# Edits to a nanobody directed at a Haladaptatus VOC family protein

The starting design is a 117-residue nanobody (VHH) that sits against several strands, a loop and a helical segment of its target, a VOC family protein from unclassified Haladaptatus. All structures and binding outcomes here are computed, and none is measured.

Target sequence: MIERLAFVTVYVEDQDDALDFYTNTLGFVPREDTEVAPGVRWVTVTPWAQTEVAIALEKPHDEFHGPETAARMRAQIGNATPWAYVVHDCRGTIEQLAEGNVTIRQQPAERLFGLEAVIEDLYGNPLVLVEPDEDEAE

Starting design: QVQLVESGGGLVQPGGSLRLSCAASRSLGLFPLVGWYRQAPGKERESVASHIRDGSIIYADSVKGRFTISRDNAKNTVYLQMNSLKPEDTAVYYCTTFDYVRSRLSWGQGTQVTVSS

Predicted starting complex, target first:
Amino acid sequence: MIERLAFVTVYVEDQDDALDFYTNTLGFVPREDTEVAPGVRWVTVTPWAQTEVAIALEKPHDEFHGPETAARMRAQIGNATPWAYVVHDCRGTIEQLAEGNVTIRQQPAERLFGLEAVIEDLYGNPLVLVEPDEDEAE
Amino acid sequence: QVQLVESGGGLVQPGGSLRLSCAASRSLGLFPLVGWYRQAPGKERESVASHIRDGSIIYADSVKGRFTISRDNAKNTVYLQMNSLKPEDTAVYYCTTFDYVRSRLSWGQGTQVTVSS
């Protein structure tokens, strides 16, 4: 049976630009940056409070991935399936990100579970930000 | 858990050749890639050649045309044939493989290659 996620992938055009954005703008923590083949880097980040699942910022390479696979990977840049991330203070986080010129796709809105917002990364990939309310059904 | 043992390093004059060998304690078919790194004094380690599981091979520009990576699955061994050696190739050479689940390189103790008159 499938036990757990090891990592997930975000396809990127430039790993240095993506690493800078994810760490310095979004507050992710850099974990690995290893050249695994000539000119091919394995670059990972994690949320600051979670290390169990890494996010690999993966650049498509024709020679490493094969031309057909690399083309499919490039087509997903800016069009990724969104992941949901927990934030402590959704409204405050959105204010800070907007000051940093991050595109806000959806302002904080009330949902059954708490607050939800949607931002874009540097390529237009969506990230869902969720602040769960602390109220339990009584 | 995997052991990699490099051999074949030594002292050689510019323009000479060496063949490095890397014996693996596990089947080479288990690894998504296997390759060679080098580290010169005072410099960071750099990847010079990699053999990908699907048969693809990638070389660093600085060695392309001079170095050839190959593997012998029956002997569980990876080779690096180094021709037209230059003083800039002087480094400790490491055989490596990568565990993408743990985001970890494995490498051996390395073998010294010195290119000097």
């Amino acid at each position: 049976m499938i036990e757990r996620l090891a990592f997930v992938t975000v396809y990127v055009e430039d790993q240095d630009d993506a690493l800078d954005f994810y760490t310095n703008t979004l507050g992710f923590v850099p974990r690995e940056d290893t050249e695994v083949a000539p000119g091919v880097r394995w670059v990972t980040v994690t949320p600051w409070a979670q290390t169990e699942v890494a996010i690999a910022l993966e650049k498509p390479h024709d020679e490493f991935h094969g031309p057909e696979t690399a083309a499919r990977m490039r087509a997903q840049i800016g069009n990724a399936t969104p992941w949901a991330y927990v934030v402590h203070d959704c409204r405050g986080t959105i204010e800070q990100l907007a000051e940093g010129n991050v595109t806000i796709r959806q302002q904080p809105a009330e949902r059954l579970f708490g607050l939800e917002a949607v931002i874009e990364d540097l390529y237009g990939n969506p990230l869902v930000l969720v602040e769960p309310d602390e109220d339990e059904a009584e | 858990q995997v052991q990699l043992v490099e051999s074949g390093g030594g002292l050689v004059q510019p323009g000479g050749s060496l063949r490095l060998s890397c014996a693996a304690s596990r089947s080479l078919g288990l690894f998504p890639l296997v390759g060679w790194y080098r580290q010169a004094p005072g410099k960071e380690r750099e990847s010079v050649a990699s053999h990908i599981r699907d048969g693809s091979i990638i070389y660093a520009d600085s060695v392309k045309g001079r170095f050839t990576i190959s593997r012998d699955n029956a002997k569980n061994t990876v080779y690096l044939q180094m021709n037209s050696l230059k003083p800039e190739d002087t480094a400790v050479y490491y055989c490596t493989t990568f565990d993408y689940v743990r985001s970890r390189l494995s490498w051996g103790q390395g073998t010294q290659v010195t290119v000097s008159s």

Residues are numbered sequentially along each chain, not by an antibody scheme. In the binder's CDR3, Phe98 packs against target Val36 and Trp42, Tyr100 against Phe7 and Trp42, and Leu105 against Thr34, while Ser103 rests on Glu32 and hydrogen-bonds to Trp42. In the framework, Tyr37 hydrogen-bonds to the backbone of target Glu35, and Ser47 lies along Glu35, Ala37 and Pro38. Leu33 of CDR1 and Ile52 and Ile58 of CDR2 gather around target Phe64.

Each step edits the binder and is compared with the parent sequence, the best design up to that point.

Step 1. Ser50Glu with Tyr100Phe underperforms the parent sequence in silico. In the parent, Ser50 lies against target Ala37, and Tyr100 against target Phe7 and Trp42. The variant cannot be placed reliably, so its contacts are unknown. A longer, charged side chain may fit poorly beside alanine, but the loss of the tyrosine hydroxyl could also matter.

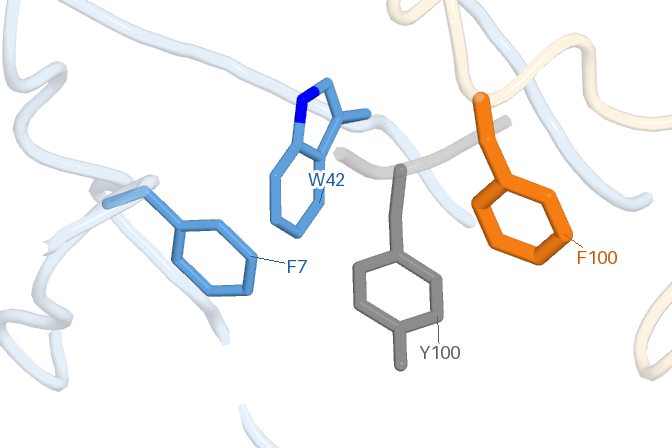
Tyr100Phe, laid onto the parent's pose near target Phe7 and Trp42, with the old side chain gray, the new one orange and target residues blue. Each close-up shows one of several predicted models, with close polar atoms joined by dashes; the description keeps to bonds found in a majority of the models.

Step 2. Tyr59Met with Ser103Thr performs about level with the parent sequence, which is retained. Binder position 59 only grazes target Pro38 with either side chain. Thr103 packs against target Trp42 but lacks serine's hydrogen bond to it and the contact with target Glu32. Binder Ala60 and Leu105 gain contacts with target Pro38 and Val36, respectively, while Tyr100 leaves target Trp42, so gains and losses may cancel.

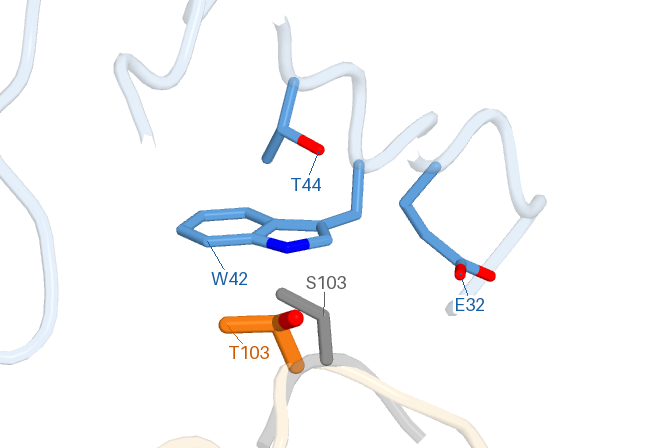
Ser103Thr beside target Glu32, Trp42 and Thr44.

Step 3. With Leu33Tyr and Ser103Lys, the design underperforms in silico. The parent's Leu33 spans target Val36 and Phe64, and its Ser103 hydrogen-bonds to target Trp42. Both replacements are larger and might crowd these sites, but no dependable pose emerges to show whether either does.

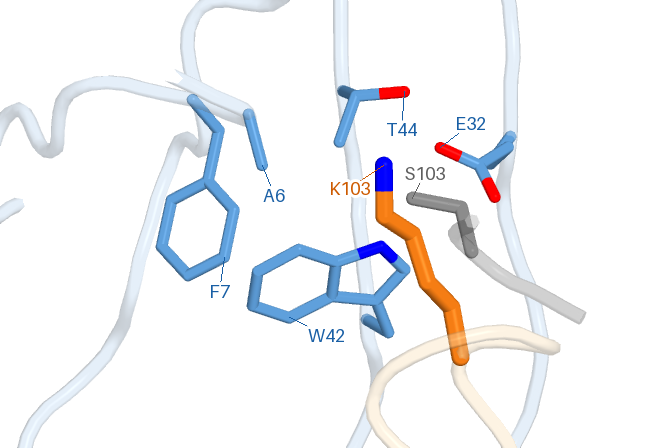
Ser103Lys with target Phe7, Glu32, Trp42 and Thr44.

Step 4. Ser50Asp plus Ser103Tyr underperforms in silico. The edits replace small serines that meet target Ala37 at one site and Glu32 and Trp42 at the other, and the variant's placement is uncertain. As in step 1, an acid at binder position 50 is a plausible liability, although the bulky tyrosine may equally be responsible.

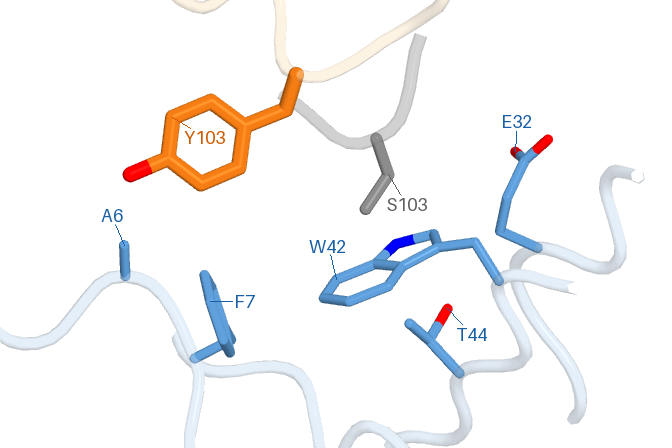
Ser103Tyr, superimposed on the parent's pose, with target Phe7, Glu32, Trp42 and Thr44.

Step 5. The variant carrying Ile58Thr and Tyr59Ser underperforms in silico. In the parent, Ile58 packs against target Pro38, Glu63 and Phe64, whereas Tyr59 hardly reaches Pro38. The model gives no trustworthy arrangement for the variant. The old contacts suggest that the smaller, more polar threonine gives up useful hydrophobic packing, though that edit is not tested alone.

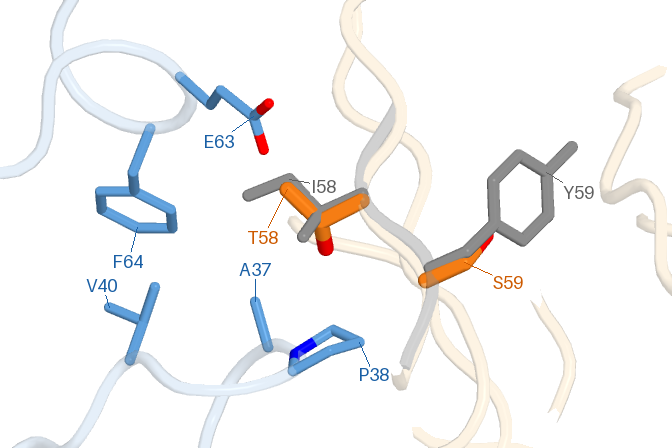
Ile58Thr and Tyr59Ser, laid onto the parent's pose near target Pro38, Glu63 and Phe64.

Step 6. Ser56His and Phe98Trp leave computed performance about unchanged, and the parent sequence stays. His56 hydrogen-bonds to the backbone of target Phe64, where serine only brushes target Glu63. Trp98 keeps phenylalanine's partners, target Val36 and Trp42. Losses elsewhere may offset the new bond: binder Leu33, Ile58 and Tyr100 part from target Val36, Phe64 and Trp42, respectively.

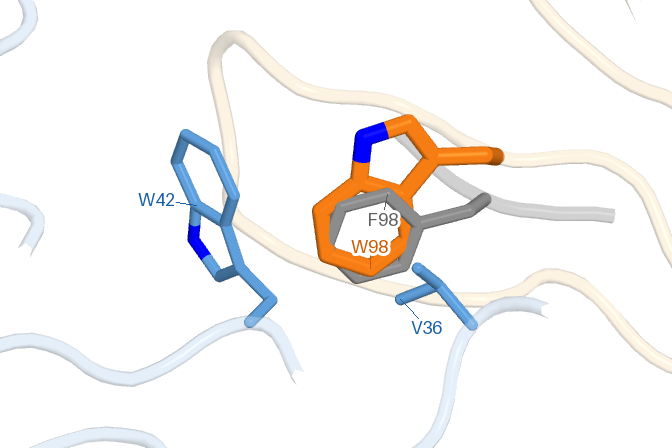
Phe98Trp beside target Val36 and Trp42.

Step 7. Tyr100Arg with Ser103Gly outperforms the parent sequence in silico, and both edits are carried forward. Arg100 packs against target Phe7 and Trp42 as tyrosine does. Gly103 gives up the hydrogen bond to target Trp42 and only skims target Glu32. Arginine's flat, positive head can stack on aromatic rings and may suit this acidic surface, but the contacts alone neither explain the gain nor assign it to one edit.

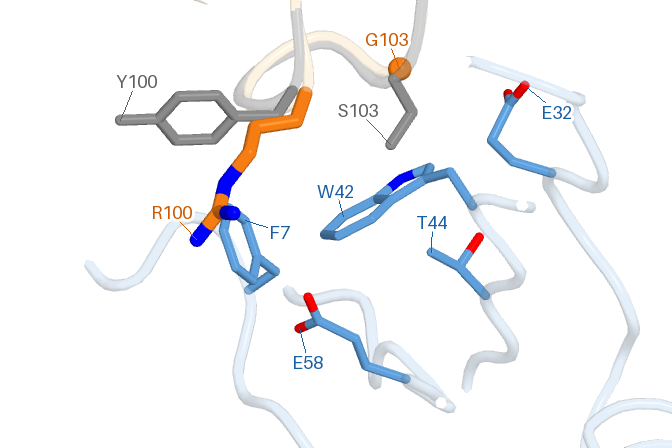
Tyr100Arg and Ser103Gly with target Phe7, Glu32, Trp42 and Glu58.

Step 8. Arg100Lys with Gly103Lys underperforms in silico. Lys100 stays on target Phe7 and Trp42 and adds a salt bridge to target Glu58, and Lys103 packs against target Glu32. Binder Phe98 loses a contact that it makes with target Thr34 in the parent. These mostly favorable-looking changes do not account for the result, and positive charge alone seems insufficient here.

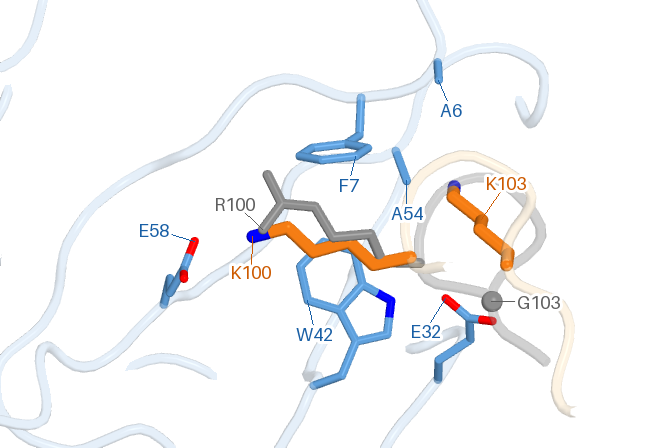
Arg100Lys and Gly103Lys with target Phe7, Glu32, Trp42 and Glu58.

Step 9. Combining Ile52Val with the reversion Arg100Tyr gives a design that underperforms in silico. Val52 still meets target Phe64, but Tyr100 makes only marginal contact with target Phe7 and none with Trp42. Binder Phe98 also leaves target Thr34, while Ser56 gains a hydrogen bond to the target Glu63 backbone and Leu105 reaches target Val36. Poorer coverage of the aromatic pair is a likely cause, though the shorter valine may contribute.

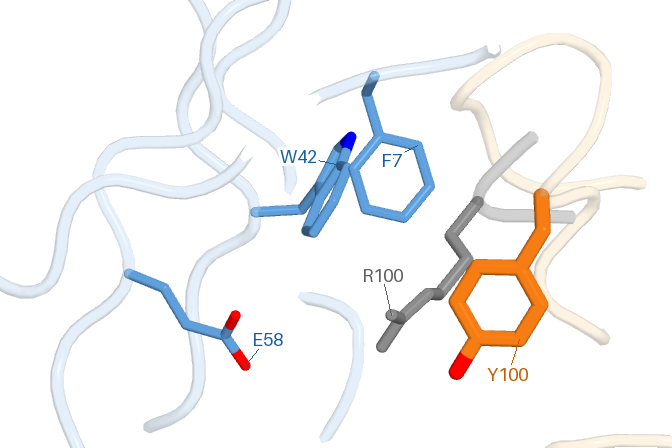
Arg100Tyr near target Phe7, Trp42 and Glu58.

Step 10. Asp54Asn with Ile57Glu outperforms in silico and becomes the parent sequence. Neither original residue has a steady contact with the target. Asn54 now hydrogen-bonds to the backbone of target Phe64, and Glu57 lightly touches target Glu63. Binder Ser56 gains a hydrogen bond to the Glu63 backbone, while Phe98 loses target Thr34. Unlike aspartate, asparagine has a side chain that donates hydrogen bonds and carries no charge, which may help beside Glu63, although the two edits are not separated.

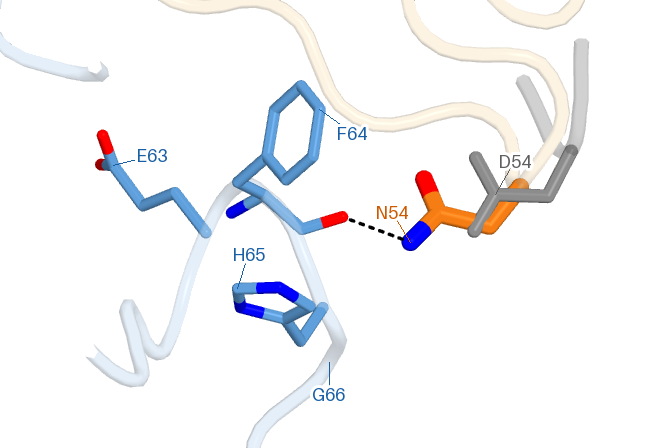
Asp54Asn alongside target Glu63, Phe64, His65 and Gly66.

Step 11. With Pro32Glu and Phe98Trp, the design outperforms in silico, and both edits are kept. Binder Glu32 just reaches target Phe64, where proline has no lasting contact. Trp98 covers target Val36 and Trp42 with a larger ring system than phenylalanine, and binder Arg100 gains a salt bridge to target Glu58. Phe98Trp brings no net gain alongside Ser56His in step 6, so the benefit may come from Pro32Glu or depend on the changed surroundings, including Arg100.

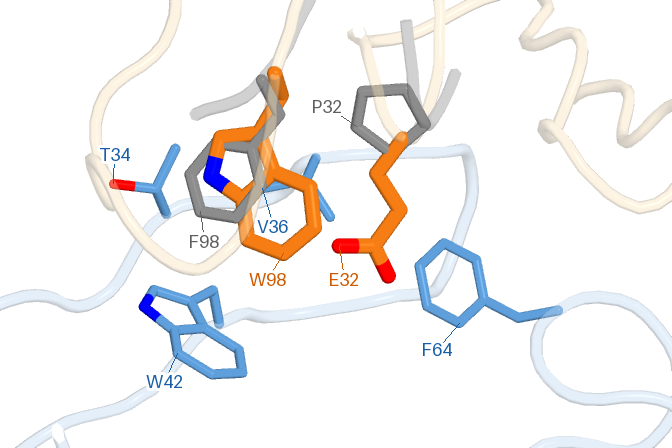
Phe98Trp and Pro32Glu with target Thr34, Val36, Trp42 and Phe64.

Step 12. Leu33Arg with Leu105Ile underperforms by a wide margin in silico. Arg33 stays against target Val36 and hydrogen-bonds to its backbone, but loses leucine's contact with target Phe64. Ile105 meets target Thr34 as leucine does. The likelier cause is therefore the charge placed between two hydrophobic target residues, where a hydrogen bond may not repay the cost of shedding water.

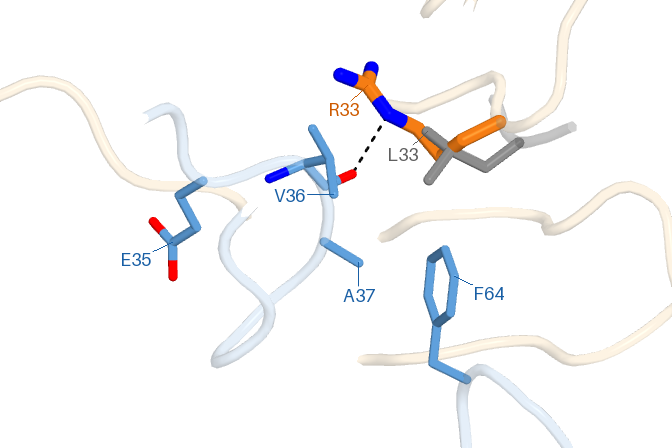
Leu33Arg among target Glu35, Val36, Ala37 and Phe64.

Step 13. Arg100Leu plus Leu105Tyr strongly underperforms in silico. Leu100 keeps the packing against target Phe7 and Trp42 but cannot form the salt bridge to target Glu58. Tyr105 retains target Thr34, adds Val36 and hydrogen-bonds to the backbone of Glu35 and Val36. A decline despite these additions points to the loss of arginine, although the larger tyrosine may carry its own cost.

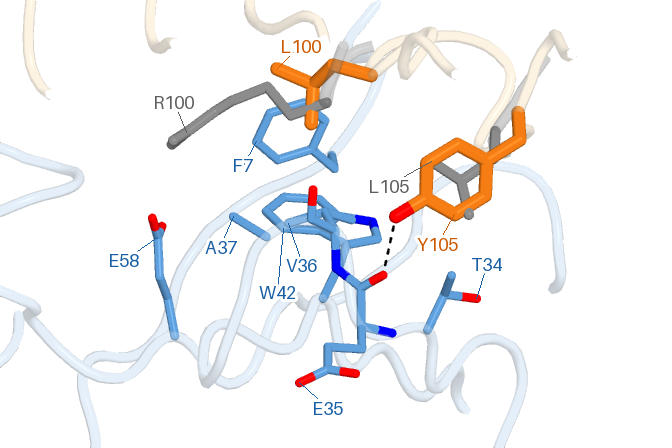
Arg100Leu and Leu105Tyr with target Phe7, Thr34, Glu35, Val36, Trp42 and Glu58.

Step 14. The pair Ile52Leu and Ile58Val underperforms in silico. Both binder positions keep their target partners: Phe64 for Leu52, and Pro38, Glu63 and Phe64 for Val58. Binder Asn54, however, loses its hydrogen bond to the Phe64 backbone, while binder Lys64 gains a salt bridge to target Glu63. Even conservative changes of shape may shift CDR2 enough to disturb a neighboring bond.

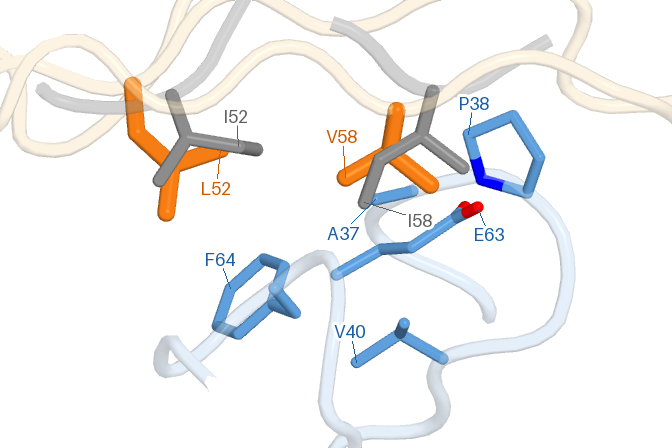
Ile58Val and Ile52Leu near target Pro38, Glu63 and Phe64.

Step 15. Ser50Leu and Ile58Arg yield a variant that underperforms heavily in silico. Leu50 still meets target Ala37, while Arg58 trades isoleucine's packing on target Pro38, Glu63 and Phe64 for a hydrogen bond to the Pro38 backbone. The hydrogen bond from binder Tyr37 moves from the backbone of target Glu35 to that of Val36, and binder Leu33 and Ser47 stop packing against Val36 and Glu35, respectively. The added bulk appears to displace the middle of the interface, and either edit could be responsible.

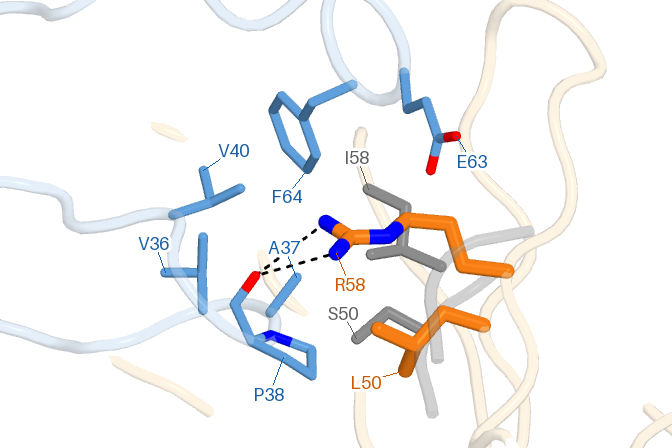
Ile58Arg and Ser50Leu with target Val36, Ala37, Pro38, Glu63 and Phe64.

Step 16. Glu57Asn with Ile58Pro underperforms in silico. Binder position 57 has no steady target contact in either design. Pro58 keeps target Pro38 but loses Glu63 and Phe64, while binder Tyr37 gains a hydrogen bond to the target Val36 backbone. Proline probably lacks the reach to span the target's loop and helix, and it may also strain the binder's backbone.

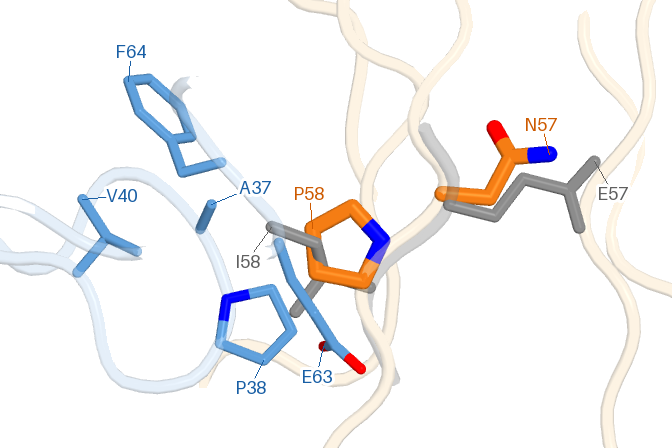
Ile58Pro and Glu57Asn near target Pro38, Glu63 and Phe64.

The best design is the one from step 11, which carries Pro32Glu, Asp54Asn, Ile57Glu, Phe98Trp, Tyr100Arg and Ser103Gly. It far outperforms the starting design in silico, and its interface is predicted with moderate confidence.

Final design: QVQLVESGGGLVQPGGSLRLSCAASRSLGLFELVGWYRQAPGKERESVASHIRNGSEIYADSVKGRFTISRDNAKNTVYLQMNSLKPEDTAVYYCTTWDRVRGRLSWGQGTQVTVSS

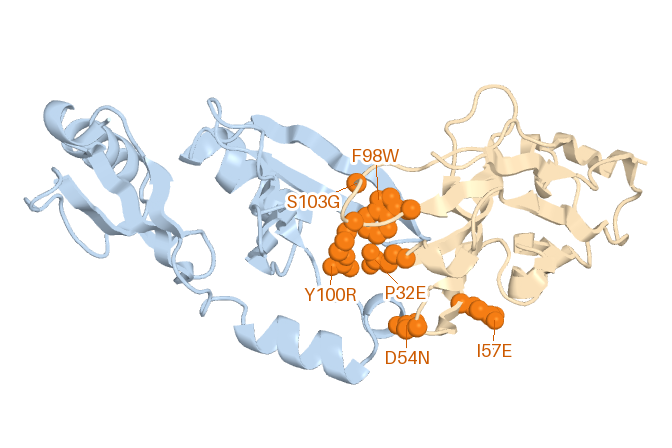
The whole final complex, with the target pale blue, the binder pale orange and side chains that differ from the start as orange spheres.

Because every step pairs two edits, preferences at single positions are inferences. Around target Phe7, Val36 and Trp42, the predictions favor an aromatic residue at binder position 98 and arginine at 100, which both covers the target's rings and pairs with its Glu58. Around target Phe64 and the Val36 to Pro38 stretch, they favor the branched hydrophobic binder residues Leu33, Ile52 and Ile58. Neutral polar groups on binder Tyr37, Asn54 and Ser56 hydrogen-bond to the target backbone. Small serines at binder positions 47 and 50 lie against target Ala37, and binder Leu105 covers target Thr34.

The predictions disfavor designs with arginine or tyrosine at binder position 33, acidic or bulky residues at 50, large residues at 103, or any of the tested replacements for Ile58 and Arg100. Several variants gain a hydrogen bond or salt bridge and still underperform, so the favored approach is to add polar contacts while keeping the existing packing and backbone hydrogen bonds in place.